The target is a type IV restriction endonuclease Mrr domain protein from Halobacteria. Its site is a largely acidic surface of strands, loops and helices.

Target sequence: MERVDWRTFEDRVKRYFEQYFGRSFIREKEWRVGQEQVHKFDSVSKDGEIVIECKSYTWVNGEDIPPAKISTLNETLLFLSRVEAERKMIVIQDDFRDSDDKSLAEYYVDHYGGLMDDVEVWSYIPQSSIEDDEVEQIRESGKVYYEEL

The starting design is a 92-residue minibinder: QRRLSPESRALLEEVKPIKDRYDAQVKAALERGASNAELEALKQEALARVREALAGVGAERLPIVVYEFEKSLNRIKRKHRYLLYKRRAAQQ

Predicted starting complex, target first:
Amino acid sequence: MERVDWRTFEDRVKRYFEQYFGRSFIREKEWRVGQEQVHKFDSVSKDGEIVIECKSYTWVNGEDIPPAKISTLNETLLFLSRVEAERKMIVIQDDFRDSDDKSLAEYYVDHYGGLMDDVEVWSYIPQSSIEDDEVEQIRESGKVYYEEL
Amino acid sequence: QRRLSPESRALLEEVKPIKDRYDAQVKAALERGASNAELEALKQEALARVREALAGVGAERLPIVVYEFEKSLNRIKRKHRYLLYKRRAAQQ
Repeated sequence: MERVDWRTFEDRVKRYFEQYFGRSFIREKEWRVGQEQVHKFDSVSKDGEIVIECKSYTWVNGEDIPPAKISTLNETLLFLSRVEAERKMIVIQDDFRDSDDKSLAEYYVDHYGGLMDDVEVWSYIPQSSIEDDEVEQIRESGKVYYEEL
Repeated sequence: QRRLSPESRALLEEVKPIKDRYDAQVKAALERGASNAELEALKQEALARVREALAGVGAERLPIVVYEFEKSLNRIKRKHRYLLYKRRAAQQ
């Protein structure tokens, strides 16, 4: 696998999830997210019930995520919170930290999952053929896991 | 955001050898081009071994531990797929 550029990744995610859900999707669908604000979501099913935002971030120097990238992910959460849809998904072209193999997608969920409410997070690792892509939902809608210490 | 009790963490340490065996098995399988069905069989075998090893664990705690264990197996597969393709790209 090589990391694909963000436009190629967005198209690939659309094709993958069209097959996965058995539904057609529309790229760059505008939705009203505020009083005078619209946002273009990367892919939205034709029935409007599945909304997908793609992110193609990497660990900086294999170790860090710049605060600006975290802010952009959190901005995406804000936009998704303004949408009424059955499924709301952030799909991350995943990357693994060199020192401990920490998944970037898992890092985001671990640190910001409390803000996600009904938003799902998916890890996506492209392979040579799309049917072999390594795709996993790593956070379910509304799920909070607590154990008392 | 998710915190595990000391008891759950201790159980995950007890089954770490099963995770390590799975890690090695998946690495080897992917190197030889194993199918997704073969990889799923390895995962189910590892889960079965965990349930057997933790058979005495109560009904409230066992699902928590098994869930966290399965997540770690999924991460291992994702990691090996990522590393395998990254290595092959570097050889071009």

Binder helix 3 supplies most of the contacts, running past target F96, D101, E106, I125, Q127, E134 and E136, while the binder's N-terminal loop lies against target Y145 and E147. All structures here are models, and every effect on binding comes from a computed interface score rather than an experiment. Each variant mutates the baseline, meaning the best binder so far, and is compared with it.

The first variant combines Q1M and Y22F. Q1, at the binder's tip, only grazes the target around V109, D110 and K143 to Y146, and Y22 in helix 1 has no steady contact. The pair is far inferior by the score. No reliable pose emerges, which such faint original contacts do not explain.

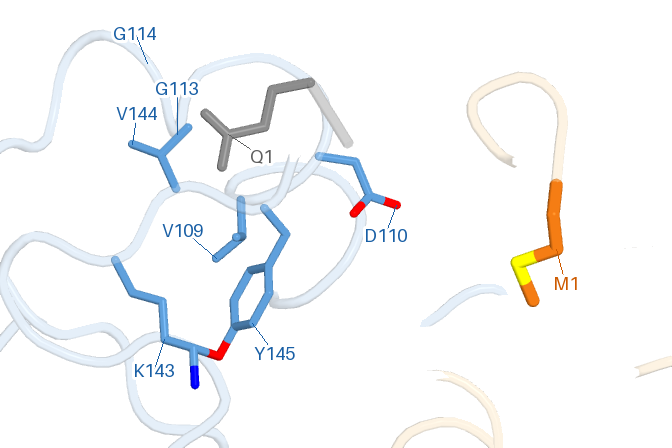
Q1M laid onto the baseline pose near target V109, D110 and Y145, with the old side chain gray, the new one orange and target residues blue. These views use one predicted model apiece and draw its polar contacts as dashes; the text follows the consensus of the predictions, so the two can differ.

Y85F removes the hydroxyl from a helix 3 tyrosine that rests against target Q127. Predicted affinity is essentially unchanged, and the baseline stays. The phenylalanine touches target V4 and P126 as well as Q127, so the hydroxyl appears dispensable.

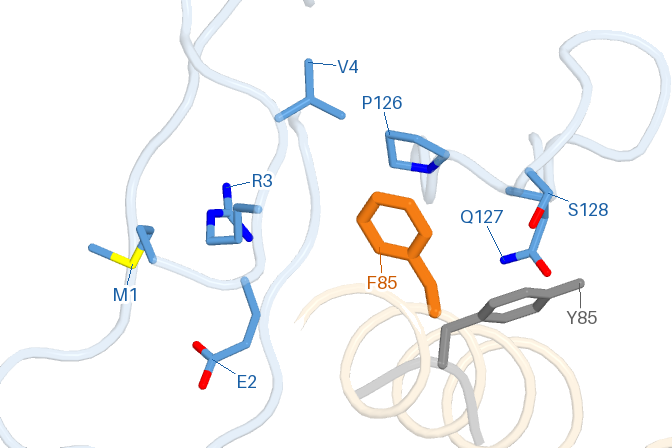
Y85F beside target V4, P126 and Q127.

R75H and K79R come together in helix 3. R75 forms a salt bridge with target E106, while K79 lies on target F96 and pairs with D101. This variant is expected to enhance affinity and becomes the baseline. H75 hydrogen bonds to target E106 and the backbone of D101 and packs against F96, and R79 keeps the lysine's partners. A compact polar ring may suit this mixed aromatic and acidic patch better than arginine, though neither mutation is tested alone.

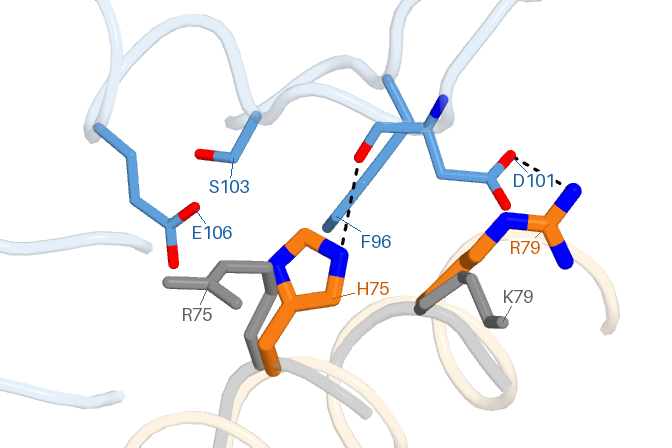
R75H and K79R with target F96, D101 and E106.

H75R, R79F and Y85L alter the two residues beside target F96, D101 and E106, along with the tyrosine now lying on target V4, P126 and Q127. The result is inferior by the score and is dropped. R75 regains its salt bridge but loses F96 and the D101 backbone, F79 packs without pairing with D101, and L85 hardly reaches the target. Binder R78 and Y82 also lose target I125. Any of these losses could contribute.

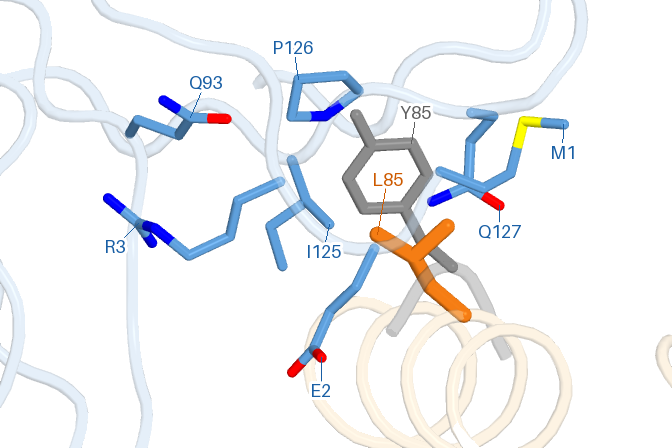
Y85L near target M1, E2, I125 and P126.

The next variant joins S35T and K71H, at loop and helix 3 positions without steady target contact, to Y85F, at the ring on target V4, P126 and Q127. It is superior by the score, and all three mutations carry forward. T35 stays out of contact, H71 packs against target R139, and F85 covers target E2, P126 and Q127. Binder E68 gains a salt bridge with R139, although binder R2 also approaches that like charge and binder R78 stops packing on target E136. Since Y85F alone was neutral earlier, the contacts around R139 are a plausible but unproven source of the gain.

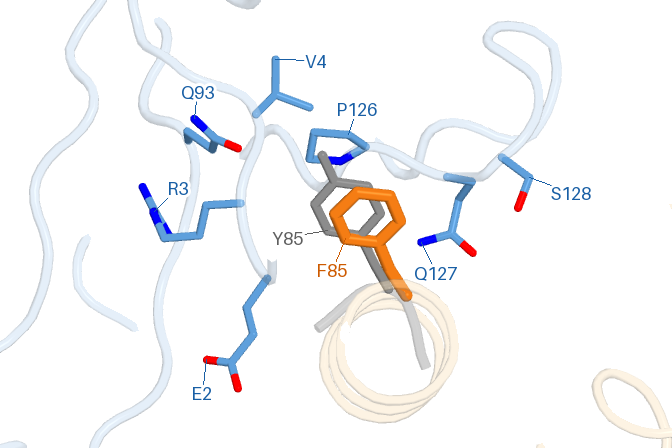
Y85F with target E2, P126 and Q127.

P63H replaces a helix 3 proline that just brushes target Y145. It is expected to reduce affinity sharply and is not kept. The complex cannot be modelled with confidence. So light a contact explains little, but the proline may shape the helix, or histidine may be too bulky here.

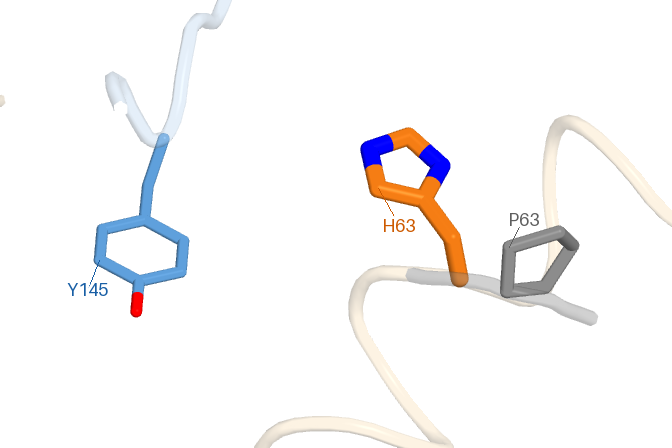
P63H next to target Y145.

R2D, F85L and K86R touch both ends of the interface. Binder R2 pairs with target D110 and lies against R139, F85 covers target E2, P126 and Q127, and K86 also touches target E2. By the score, the combination is far inferior. Binder D2 barely reaches target L149, L85 contacts only target M1, and R86 skims target D98. Binder E68 and H71 lose R139, and R78 loses target I125. Reversing the charge near D110 and removing the ring at 85 are both likely costs.

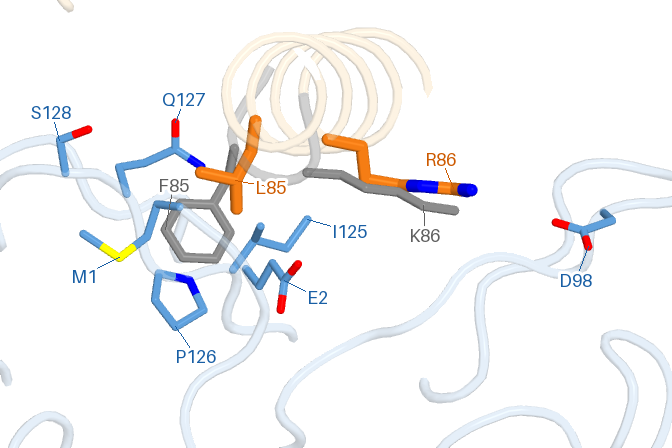
F85L and K86R near target M1, E2, D98 and Q127.

R3M and L4H lie in the binder's N-terminal loop, where R3 makes a backbone hydrogen bond with target E147 and packs on L149, and L4 grazes both. The pair is expected to reduce affinity and is set aside. Neither replacement holds a steady contact, binder S5 loses a hydrogen bond to E147, and binder R2 leaves target R139. Because a backbone bond goes too, the loop probably shifts as a whole.

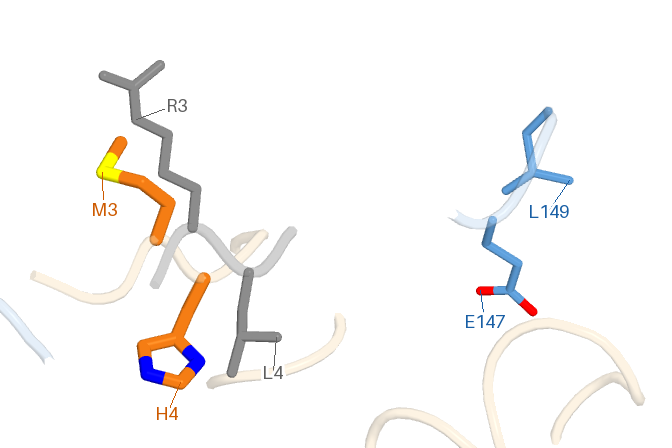
R3M and L4H near target E147 and L149.

R81Q and K86N each remove a positive charge from helix 3. R81 forms a salt bridge with target E134 and a backbone hydrogen bond with Q127, and K86 rests on target E2. The variant is inferior by the score, so the baseline holds. Q81 still packs against Q127 and E134 but makes neither polar bond, while N86 scarcely touches target M1 and R3. The cost cannot be assigned to one position.

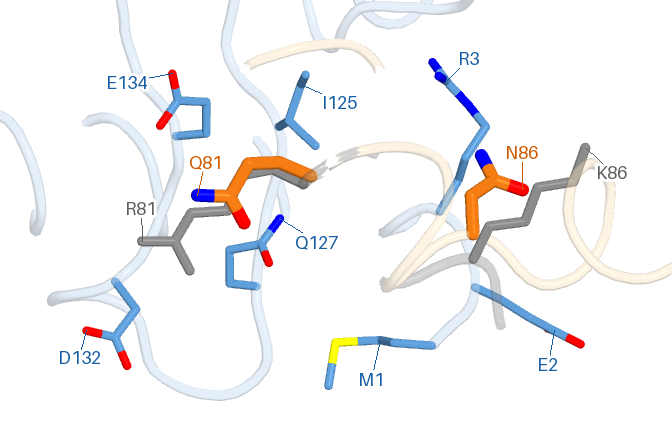
R81Q and K86N with target E2, Q127 and E134.

R61K, E68L and Q92M change the helix 3 residues that form salt bridges with target E147 and R139, respectively, and the binder's last residue, which has no steady contact. A large reduction in affinity is expected, and none is retained. K61 and M92 make no lasting contact, L68 only brushes target Y146, and binder S5 loses its backbone bond to E147. Losing the charge pairs together may loosen this end of the interface.

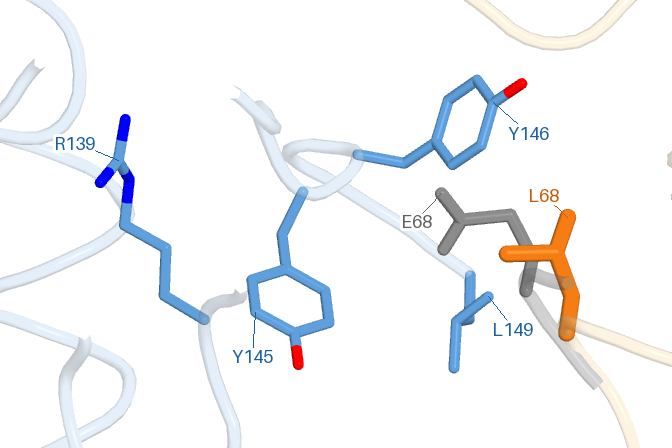
E68L near target R139 and Y146.

R2E and S5Y return to the N-terminal loop, where binder R2 pairs with target D110 and S5 hydrogen bonds to target E147. This pair proves far inferior by the score and yields no dependable pose. As with R2D, an acid could be repelled by D110, but the large tyrosine could also disrupt the loop.

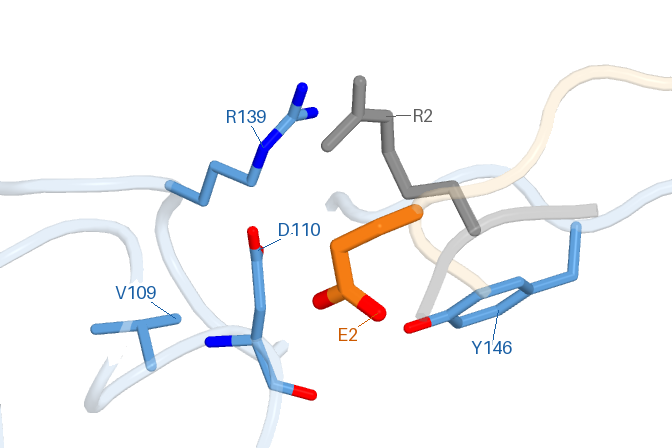
R2E laid onto the baseline pose near target D110, R139 and Y146.

R79N shortens and neutralizes the residue that lies across target F96 and forms a salt bridge with D101. On its own, it is expected to reduce affinity greatly, and it is discarded. No trustworthy pose is found. Lysine and arginine both offer a long stem for F96 and a charge for D101, phenylalanine keeps only the packing, and asparagine probably supplies neither.

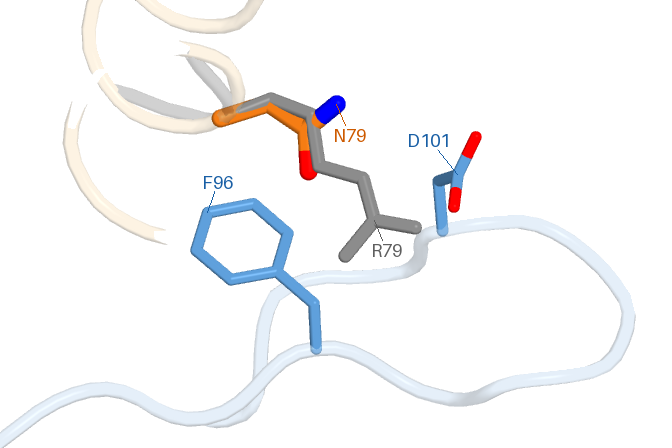
R79N laid onto the baseline pose beside target F96 and D101.

R81A trims the arginine that packs against target Q127 and E134 and pairs with the latter. The mutation is expected to enhance affinity and enters the baseline. A81 gives up the salt bridge but, unlike Q81, keeps the backbone hydrogen bond to Q127, and it still touches E134. Binder R78 gains packing on target E136 and I138, and binder Y67 bonds to the backbone of target E140, while binder R2 and E68 leave target R139. A small side chain may let the helix settle more favorably, with binder K77 still pairing with E134.

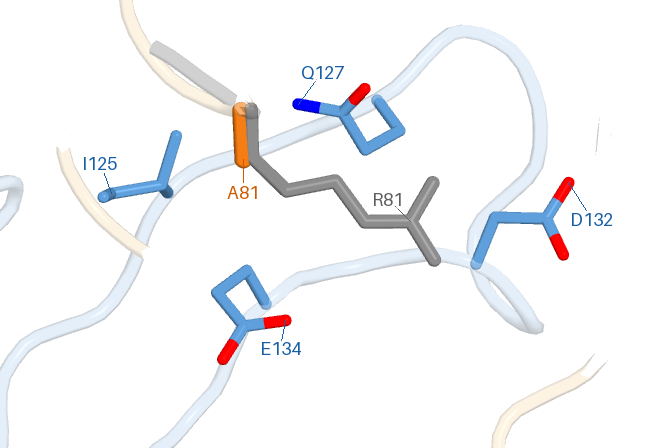
R81A with target I125, Q127 and E134.

Q1H changes the binder's first residue, which has no steady contact, and R78N changes an arginine that bridges target E106 and E136 and packs on I125 and I138. Together they are far inferior by the score, and no confident pose results. Asparagine lacks the reach and charge to span those acids, making R78N the likelier cause, although the other variant mutated at position 1 also lacked a reliable pose.

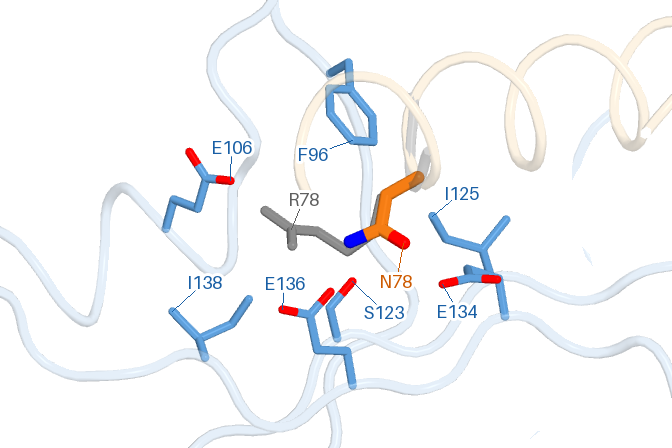
R78N laid onto the baseline pose among target E106, I125, E136 and I138.

H75R and K77R replace the histidine that engages target F96, D101 and E106 and the lysine paired with target E134. Affinity is expected to fall steeply, so the baseline stands. R77 keeps the lysine's contacts, but R75 retains only a salt bridge with E106, and binder R78 stops packing on target E136. New contacts, including a hydrogen bond from binder H71 to E106, evidently do not compensate. The pattern again favors histidine at 75, without isolating it.

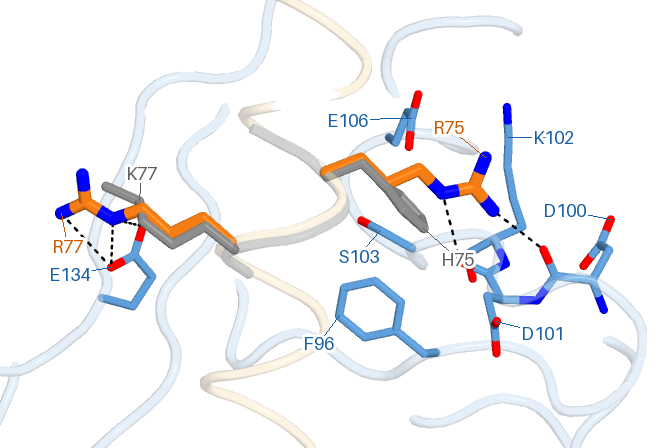
H75R and K77R with target F96, D101, E106 and E134.

The best design carries S35T, K71H, R75H, K79R, R81A and Y85F. It is far superior to the start by the score, and its interface is modelled with confidence.

Final sequence: QRRLSPESRALLEEVKPIKDRYDAQVKAALERGATNAELEALKQEALARVREALAGVGAERLPIVVYEFEHSLNHIKRRHAYLLFKRRAAQQ

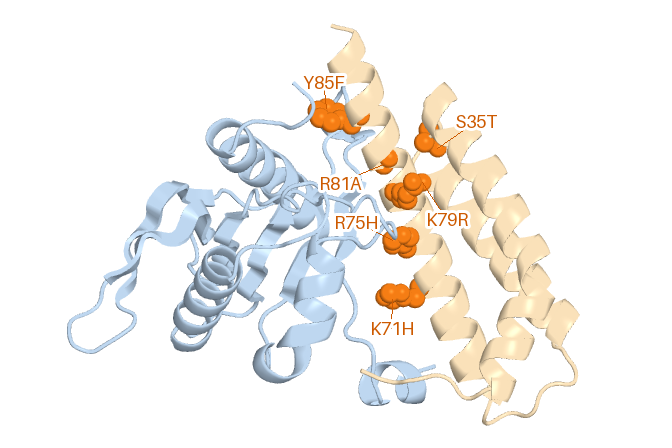
The final complex, with the target pale blue, the binder pale orange and the side chains that differ from the start as orange spheres.

For this target, the predictions favor a helix that places long, positive side chains at selected acids: binder K77 at target E134, R78 between target E106 and E136, and R79 across target F96 to D101. Binder N74 and Y82 add hydrogen bonds to target E136 and D95. Positive charge is not preferred everywhere. Position 75 appears to want histidine, which combines packing with hydrogen bonding, and position 81 does better with alanine than arginine. Position 85 favors an aromatic ring against target V4, P126 and Q127.

The clearest substitutions to avoid are asparagine at binder position 79 and histidine at 63, each costly alone. Combined mutations also argue against asparagine at 78, leucine at 85, an acid at 2, and removing the R61 and E68 charge pairs together. The binder's N-terminal loop deserves caution despite its sparse final contacts, since every variant that alters it is expected to reduce affinity.